User: The target is a nucleic acid-binding protein from Methanobacteriaceae.

Target sequence: MNKPVFYDADCLECFLFVDATYILEELFSKIIIPEQVYNEIMEENTPSLVKRNFKKLKEGFVEIQEMPFGSSQYLAYKSIEKGFWSKAGQICGSGESAAMALAHLNNGIIASNNLSDVEEYIESLDIGLITSSMILTKALEMEIISEDTASSLYLAMIERGIKLPQDSFWEYFDKLYEIDCKRFLKNDFP

Starting minibinder: NKEEIKKLLKELKKELLKIFEKAVKDKDEEEKKEKRKIFKELFEEIKEELEEELRKKEEKENQ

Co-folded model of the target and the binder:
């Protein structure tokens, strides 16, 4: 049984920017986001292209998880946000904290590009992590996209101002993919 | 009512304490002391949020 994947805004927006969310459907069947991430995507300052591409997603592909006051997911979310699970008691952003709370409670994976904030939680929350670069690489391996498409999407993300770990897809593939899968997933890609 | 609020807060504190115990399970006493402070601050924020939610509900019913 595959572990559920919960998206932080930064990772989902990579695919929205380049209109490539079909990769997420092919790999994972659904996009699951907490309401805090939905709200972040719909903020006034979010680029209109991103909002437009999000609104085009078919009903049933996107699942928005609410955080009602007093629920177990609400308490988990607040505890992460307020630094309960970090080494130094550092606070964490609402979208990241909510996505990690859902992953924690559901034996799941957070999809996020914010390694500096999320990496320490892999062990403390017992969750997995996937990044947009890992997703692109897996899509190539599963023949969902071609080599040319993977390289073009990676560069298109950089052109949109997204910070990725290498200057090209092939550098990422050669240098980091295997390392990231071992570090973040214990080689158990969902 | 007042008794229902007290019961709800007791249940929320109980659930938050379970999260605390899980988070500090393998930590030393210095870390536990620091997390206890965060626990107290977070529980006070939850109490304030509950009181605010109840105030909003009361105002809505009076419209």
């Amino acid at each position: 049984m595959n572990k559920p994947v919960f998206y932080d805004a930064d990772c989902l927006e990579c695919f929205l920017f380049v209109d490539a969310t079909y990769i997420l459907e092919e790999l994972f069947s659904k996009i699951i986001i907490p309401e805090q991430v939905y709200n972040e995507i719909m903020e006034e300052n979010t680029p209109s292209l991103v909002k437009r591409n999000f609104k085009k997603l078919k009903e049933g592909f996107v699942e928005i998880q609410e955080m009602p006051f007093g629920s177990s997911q609400y308490l988990a979310y607040k505890s992460i946000e307020k630094g309960f699970w970090s080494k130094a008691g550092q606070i964490c952003g609402s979208g990241e904290s909510a996505a990690m709370a859902l992953a924690h409670l559901n034996n799941g994976i957070i999809a996020s590009n914010n390694l500096s904030d999320v990496e320490e939680y892999i062990e403390s929350l017992d969750i997995g992590l996937i990044t947009s670069s890992m997703i692109l690489t897996k899509a190539l391996e599963m023949e969902i996209i071609s080599e040319d498409t993977a390289s073009s999407l990676y560069l298109a993300m950089i052109e949109r101002g997204i910070k990725l770990p290498q200057d090209s897809f092939w550098e990422y593939f050669d240098k980091l993919y295997e390392i990231d899968c071992k570090r973040f997933l214990k080689n158990d890609f969902p | 009512n007042k008794e229902e609020i007290k019961k709800l807060l007791k249940e929320l504190k109980k659930e938050l304490l379970k999260i605390f115990e899980k988070a500090v399970k393998d930590k030393d006493e210095e870390e536990k002391k620091e997390k206890r402070k965060i626990f107290k601050e977070l529980f006070e924020e939850i109490k304030e949020e509950l009181e605010e939610e109840l105030r909003k509900k009361e105002e809505k019913e009076n419209q």

Model: Every structure and binding outcome here is a computed prediction, and none comes from an assay.

User: The first step is I38N, in the binder's second helix. Is this variant predicted to bind worse than the starting sequence?

Model: No, it's predicted to bind better. I38 only packs against target F84. N38 keeps that contact and adds a hydrogen bond to the backbone of target K82, although binder K35 loses its bond to the F84 backbone. A small amide probably suits this spot, where backbone polar groups lie beside an aromatic ring. I38N joins the parent sequence.

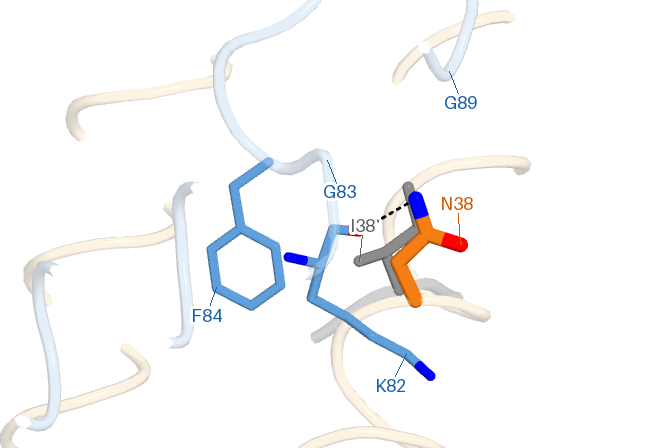
I38N near target K82, G83 and F84, with the old side chain gray, the new one orange and target residues blue. Dashes in these pictures mark polar contacts in a single prediction; the description keeps to bonds found in a majority of the models.

User: How would you classify the predicted effect of I19L, in the first helix: enhancing, neutral or detrimental?

Model: Strongly detrimental. I19 rests against target L75 and W85, while the leucine variant has no reliable modelled placement. Leucine is just as hydrophobic but branches farther from the backbone. That may matter in this parent, though the contacts cannot establish a cause. I19 stays.

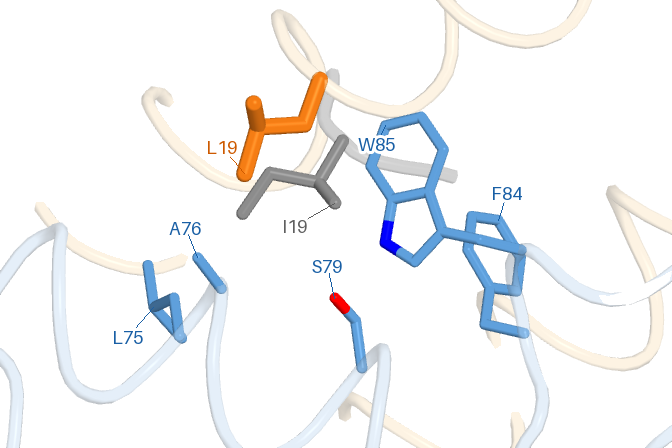
I19L beside target L75, F84 and W85.

User: Is I46V, in the second helix, expected to retain less affinity than the parent sequence?

Model: Yes, far less. I46 packs against F69 in a target loop, and with valine the complex cannot be modelled confidently. Valine is one carbon shorter, so it plausibly fills the space beside the ring less well. The mutation is dropped.

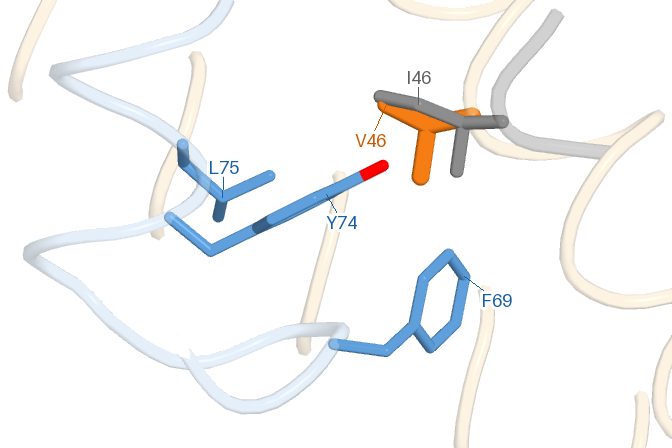
I46V with target F69, Y74 and L75.

User: Characterise the predicted effect of combining F20L and A23V in the first helix with K35Q and L42E in the second.

Model: Very unfavourable: predicted binding suffers badly, and no dependable pose emerges. In the parent, all four residues touch target F84. A23 also meets target W85, K35 bonds to the target backbone at G83 and S86, and L42 lies against target K78 and K82. Putting a charge beside F84 could be costly, but no single mutation can be blamed. None is kept.

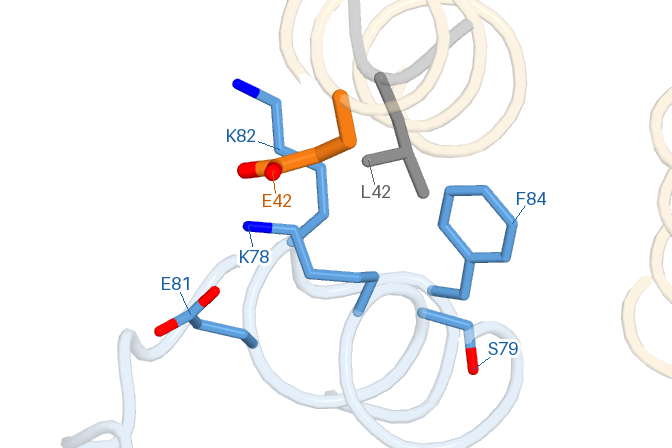
L42E near target K78, K82 and F84, with the variant laid onto the earlier design's pose.

User: Does E15T, in the first helix, make predicted binding worse than the parent's?

Model: Yes, much worse. E15 only grazes target L75, yet the threonine variant has no convincing docked position. So slight a contact does not explain the loss. Threonine is less favourable in helices and removes a charge, either of which might contribute. E15 remains.

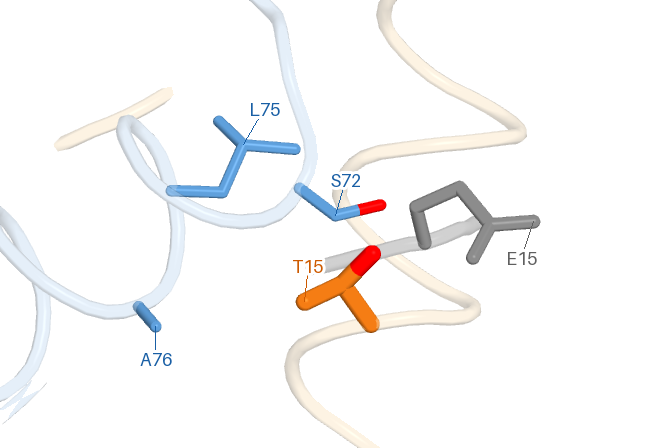
E15T alongside target S72, L75 and A76.

User: Is F20V, also in the first helix, predicted to be enhancing, neutral or detrimental?

Model: Detrimental, by a wide margin. Valine still touches target F84, as phenylalanine does, but the surroundings shift. Binder L16 moves from target F84 to L75, while binder N38 loses its hydrogen bond to target K82 and E41 loses its packing there. A new salt bridge from binder E49 to target K78 does not compensate. The large ring probably helps seat both helices around F84, and the parent keeps it.

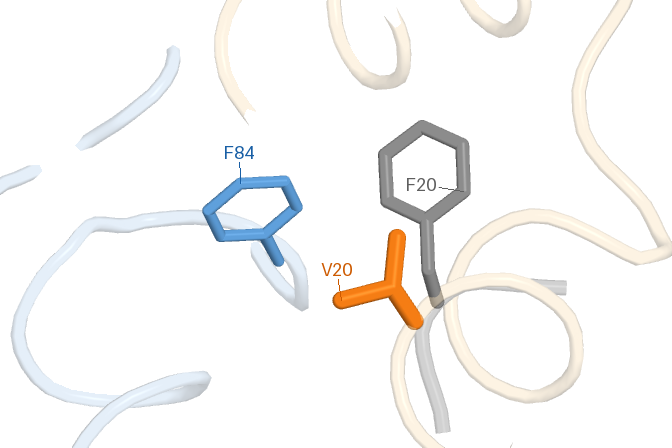
F20V next to target F84.

User: Does I19V leave the binder with less predicted affinity than the parent sequence?

Model: Yes, a great deal less. Isoleucine spans target L75 and W85, whereas the valine variant cannot be placed with confidence. Valine keeps the branching but shortens the side chain, which suggests that this position needs enough hydrophobic reach. It is not carried forward.

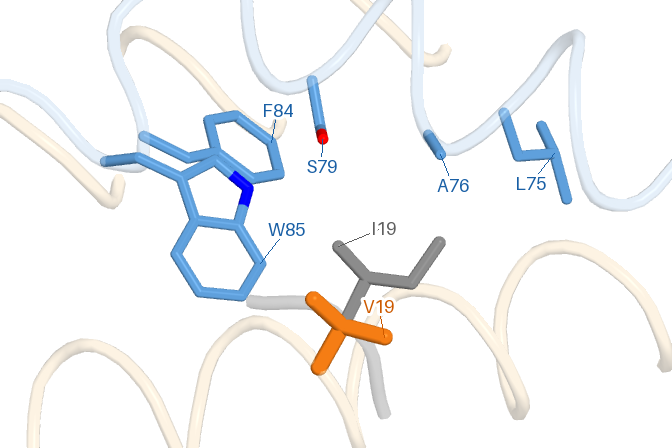
I19V near target L75, F84 and W85, with the variant superimposed on the earlier design's pose.

User: What is the predicted effect of L12S, A23E, L42M and L50F together?

Model: Highly unfavourable for binding, and the modelled pose is unreliable. In the parent's first helix, L12 covers target F69 and G70, and A23 meets target F84 and W85. In the second, L42 touches target K78, K82 and F84, and L50 touches target F69. Serine and glutamate bring polarity to hydrophobic contacts, while methionine and phenylalanine change their shape. These effects cannot be separated, and all four mutations are discarded.

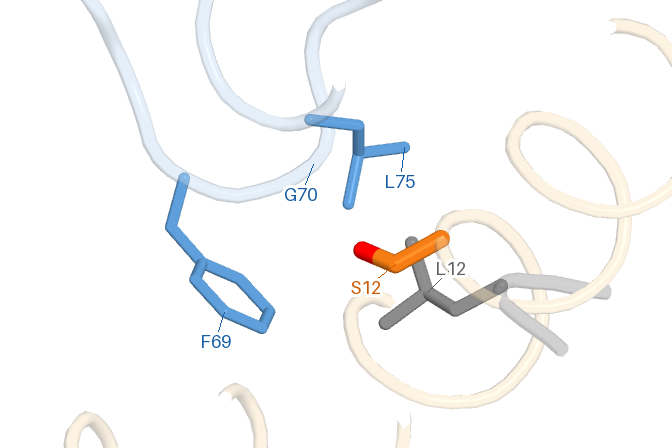
L12S with target F69, G70 and L75.

User: Next is E53R, late in the second helix. Is it predicted to bind worse than the parent?

Model: No, the prediction is better. E53 hardly reaches target F69, but R53 packs against it. Arginine's long chain and flat, positively charged end suit an aromatic face, which may explain the gain even though binder E49 loses its hydrogen bond to target Y74. The parent sequence now carries I38N and E53R.

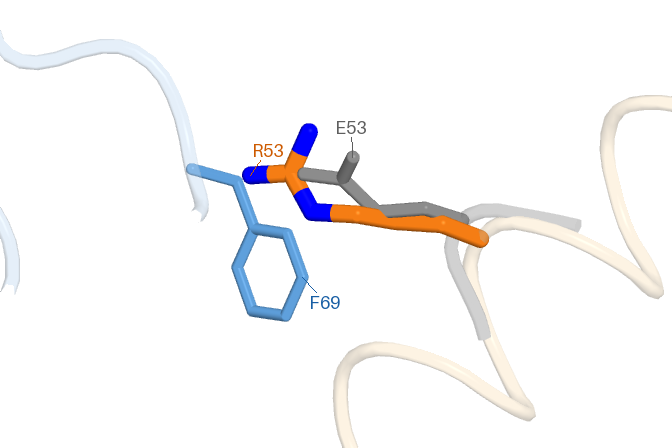
E53R beside target F69.

User: On this new parent, how would you classify the modelled effect of I46V?

Model: Severely detrimental again. This time there is a pose to examine, and V46 still touches target F69. However, binder L16 and F20 leave target F84, and N38 loses its bond to the target K82 backbone, while binder E15 and L16 settle against target L75. The shorter side chain seems to let the binder shift, disturbing distant contacts. I46 stays.

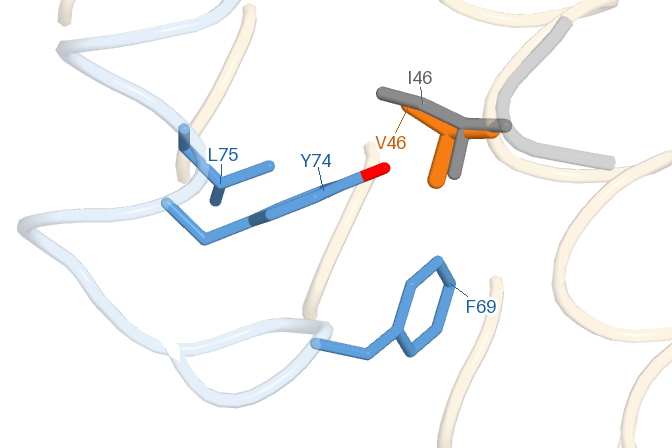
I46V in the parent carrying R53, with target F69, Y74 and L75.

User: With R53 in place, is I19L expected to retain less affinity than the parent?

Model: No, it is expected to retain about the same. Leucine keeps isoleucine's contact with target L75 and trades target W85 for A76, while binder K22 gains a hydrogen bond to target H104. The same mutation is very damaging without R53, so its effect appears to depend on the rest of the binder. With no clear gain, I19 is kept.

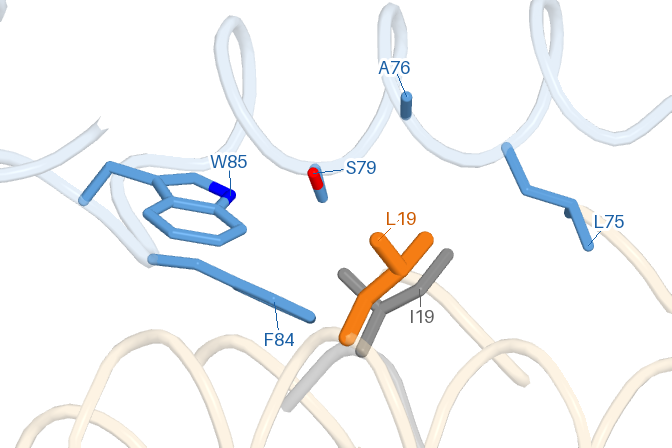
I19L in the parent carrying R53, with target L75, A76 and W85.

User: Characterise the predicted effect of F20L, E49D, L50Q and R53K in one step.

Model: Unfavourable: computed binding falls sharply, with no trustworthy pose. F20 normally meets target F84, while E49, L50 and R53 line the second helix against target F69. Making these side chains smaller or more polar may weaken both aromatic sites at once, but their individual shares are unknown. The parent is unchanged.

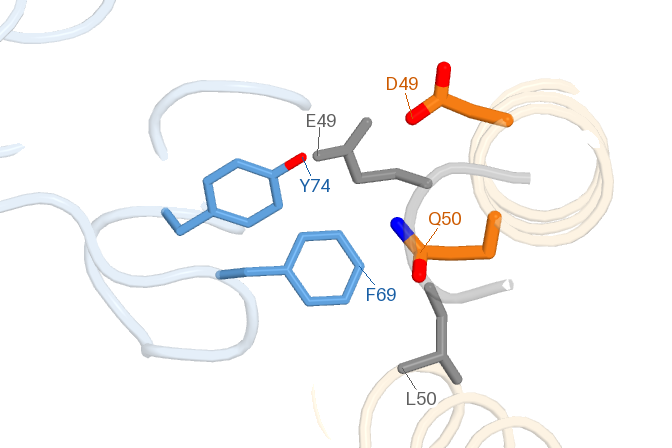
L50Q and E49D near target F69 and Y74.

User: Is L50V alone predicted to be worse at binding than the parent?

Model: No, the predictions are comparable. Leucine and valine both pack against target F69 from the second helix. Position 50 apparently tolerates a smaller hydrophobic side chain, unlike position 46 one turn away. L50 remains, since valine offers no advantage.

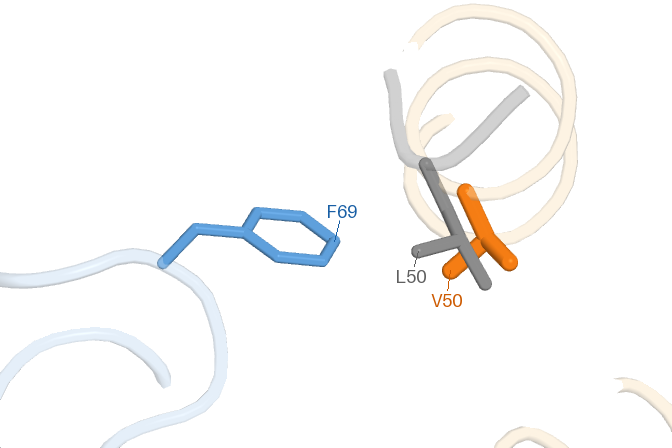
L50V against target F69.

User: Would you call the predicted effect of L12I, in the first helix, enhancing, neutral or detrimental?

Model: Heavily detrimental. L12 touches target F69 and G70, whereas I12 touches G70 and L75. Binder E15 and L16 also move onto target L75, and K35 gains a bond to the target F84 backbone. Meanwhile, binder L16 loses target F84, and both N38 and L42 lose target K82. In this parent, the altered branching seems to shift the binder away from useful contacts. The mutation is set aside.

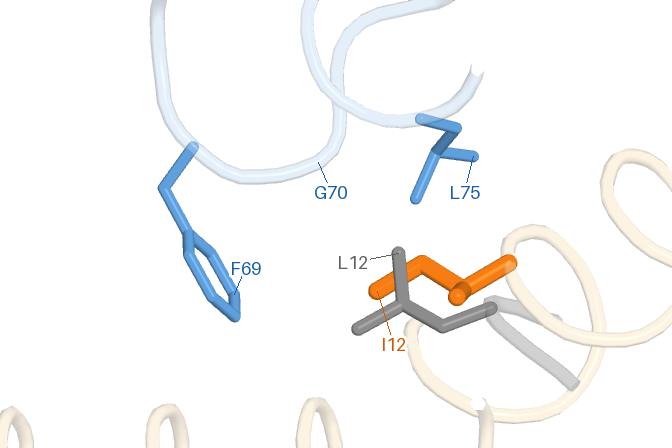
L12I among target F69, G70 and L75.

User: Does A23G, near the end of the first helix, hold less predicted affinity than the parent?

Model: Yes, much less. Alanine's methyl group packs against target F84 and W85, which glycine scarcely touches. Binder L16 exchanges target F84 for L75, L42 picks up target S79, and K35 loses its bonds to target G83 and S86. Glycine probably both leaves a gap and loosens the helix. A23 is retained.

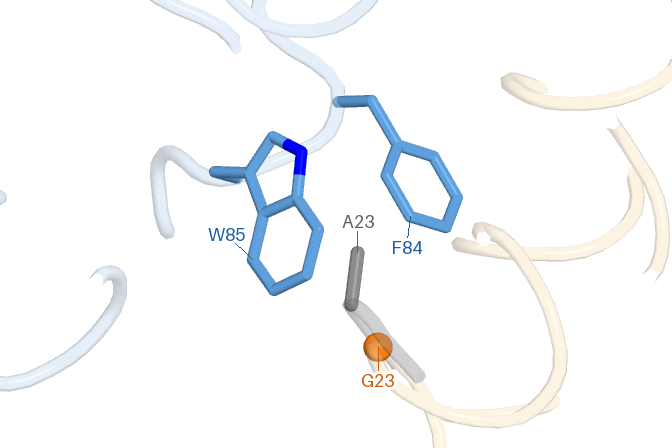
A23G facing target F84 and W85.

User: What do the predictions say about combining I5V, L12I, K27Y and L54A?

Model: Favourable: predicted binding improves. In the loop between the binder's helices, K27 only brushes target F84 and S86. Y27 hydrogen bonds to the backbone of both and packs against target K87. I12 leaves target F69 and G70 for L75, and binder E15 gains a hydrogen bond to target S72 and packing with S72 and L75. Binder K35 stops packing on target F84. Positions 5 and 54, in the first and second helices, make no consistent target contact before or after.

Tyrosine's ring and hydroxyl look well suited to this target loop, but no variant isolates K27Y. L12I is harmful alone, so context evidently matters. All four enter the parent sequence.

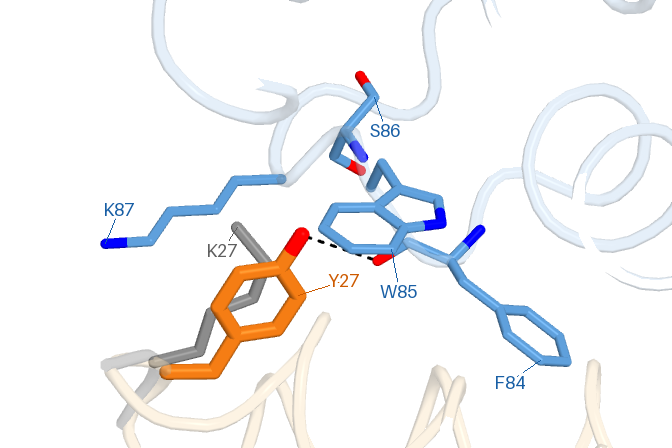
K27Y with target F84, W85, S86 and K87.

User: Is K22Q, in the first helix, predicted to bind worse than this parent?

Model: No, they come out about level. Lysine and glutamine both lie against target W85, suggesting that the contact depends on the side chain's carbon stem more than its charge. K22 stays.

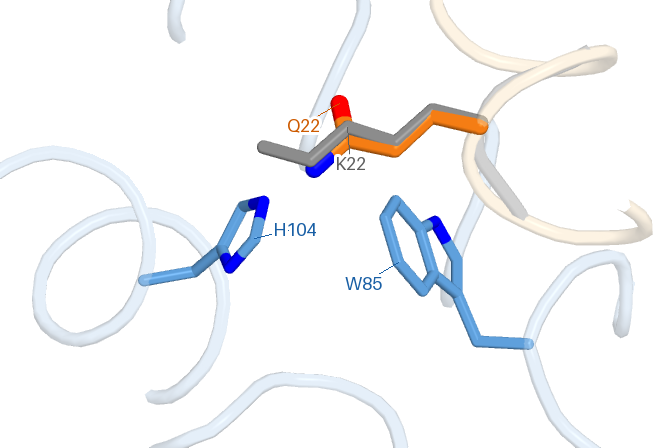
K22Q near target W85 and H104.

User: How would you classify the predicted effect of K35G, in the second helix?

Model: Roughly neutral. K35 hydrogen bonds to the target backbone at G83 and S86, while glycine makes no lasting contact. Those bonds appear dispensable here, perhaps because binder Y27 also holds that loop. The parent keeps K35.

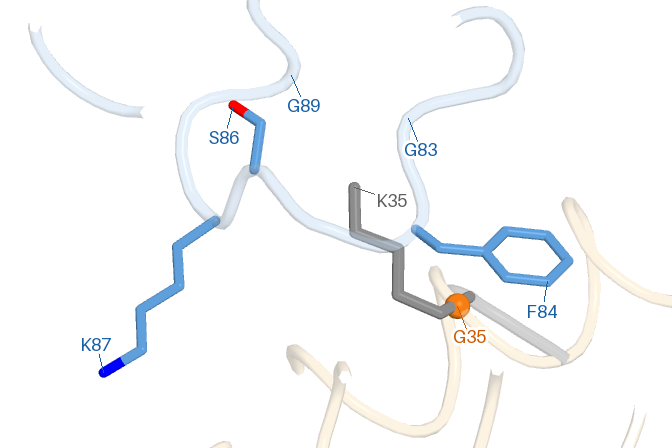
K35G beside target G83, F84 and S86.

User: Which design is best overall, and what does this target want from a binder?

Model: The best carries I5V, L12I, K27Y, I38N, E53R and L54A. It is predicted to bind far better than the starting design, with a confidently modelled interface.

Final sequence: NKEEVKKLLKEIKKELLKIFEKAVKDYDEEEKKEKRKNFKELFEEIKEELEERARKKEEKENQ

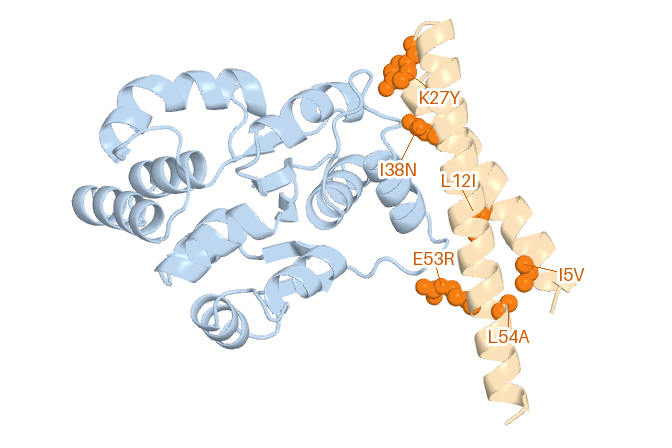
The final complex, with the target pale blue, the binder pale orange and side chains that differ from the start as orange spheres.

The predictions favour hydrophobic cover over two aromatic sites. At target F84 and W85, the binder supplies L16, F39 and L42, a large ring at 20 and a small methyl group at 23. Isoleucine at 19 links target W85 to L75. At target F69, the predictions favour isoleucine at 46, leucine or valine at 50, and arginine over glutamate at 53.

Around these sites, the favoured polar groups reach the target backbone: binder N38 to K82 and, within its group of mutations, Y27 to F84 and S86. Binder E15 bonds to target S72, while E41 and E45 form salt bridges with target K82. Binder positions 22 and 35 look more permissive.

The predictions argue against shrinking binder positions 19, 20, 23 or 46, placing threonine at 15, or changing several hydrophobic contacts at once. Losing the contact between binder L16 and target F84 repeatedly accompanies poor predicted binding. Even leucine and isoleucine swaps at 12 and 19 need judging afresh in each parent sequence.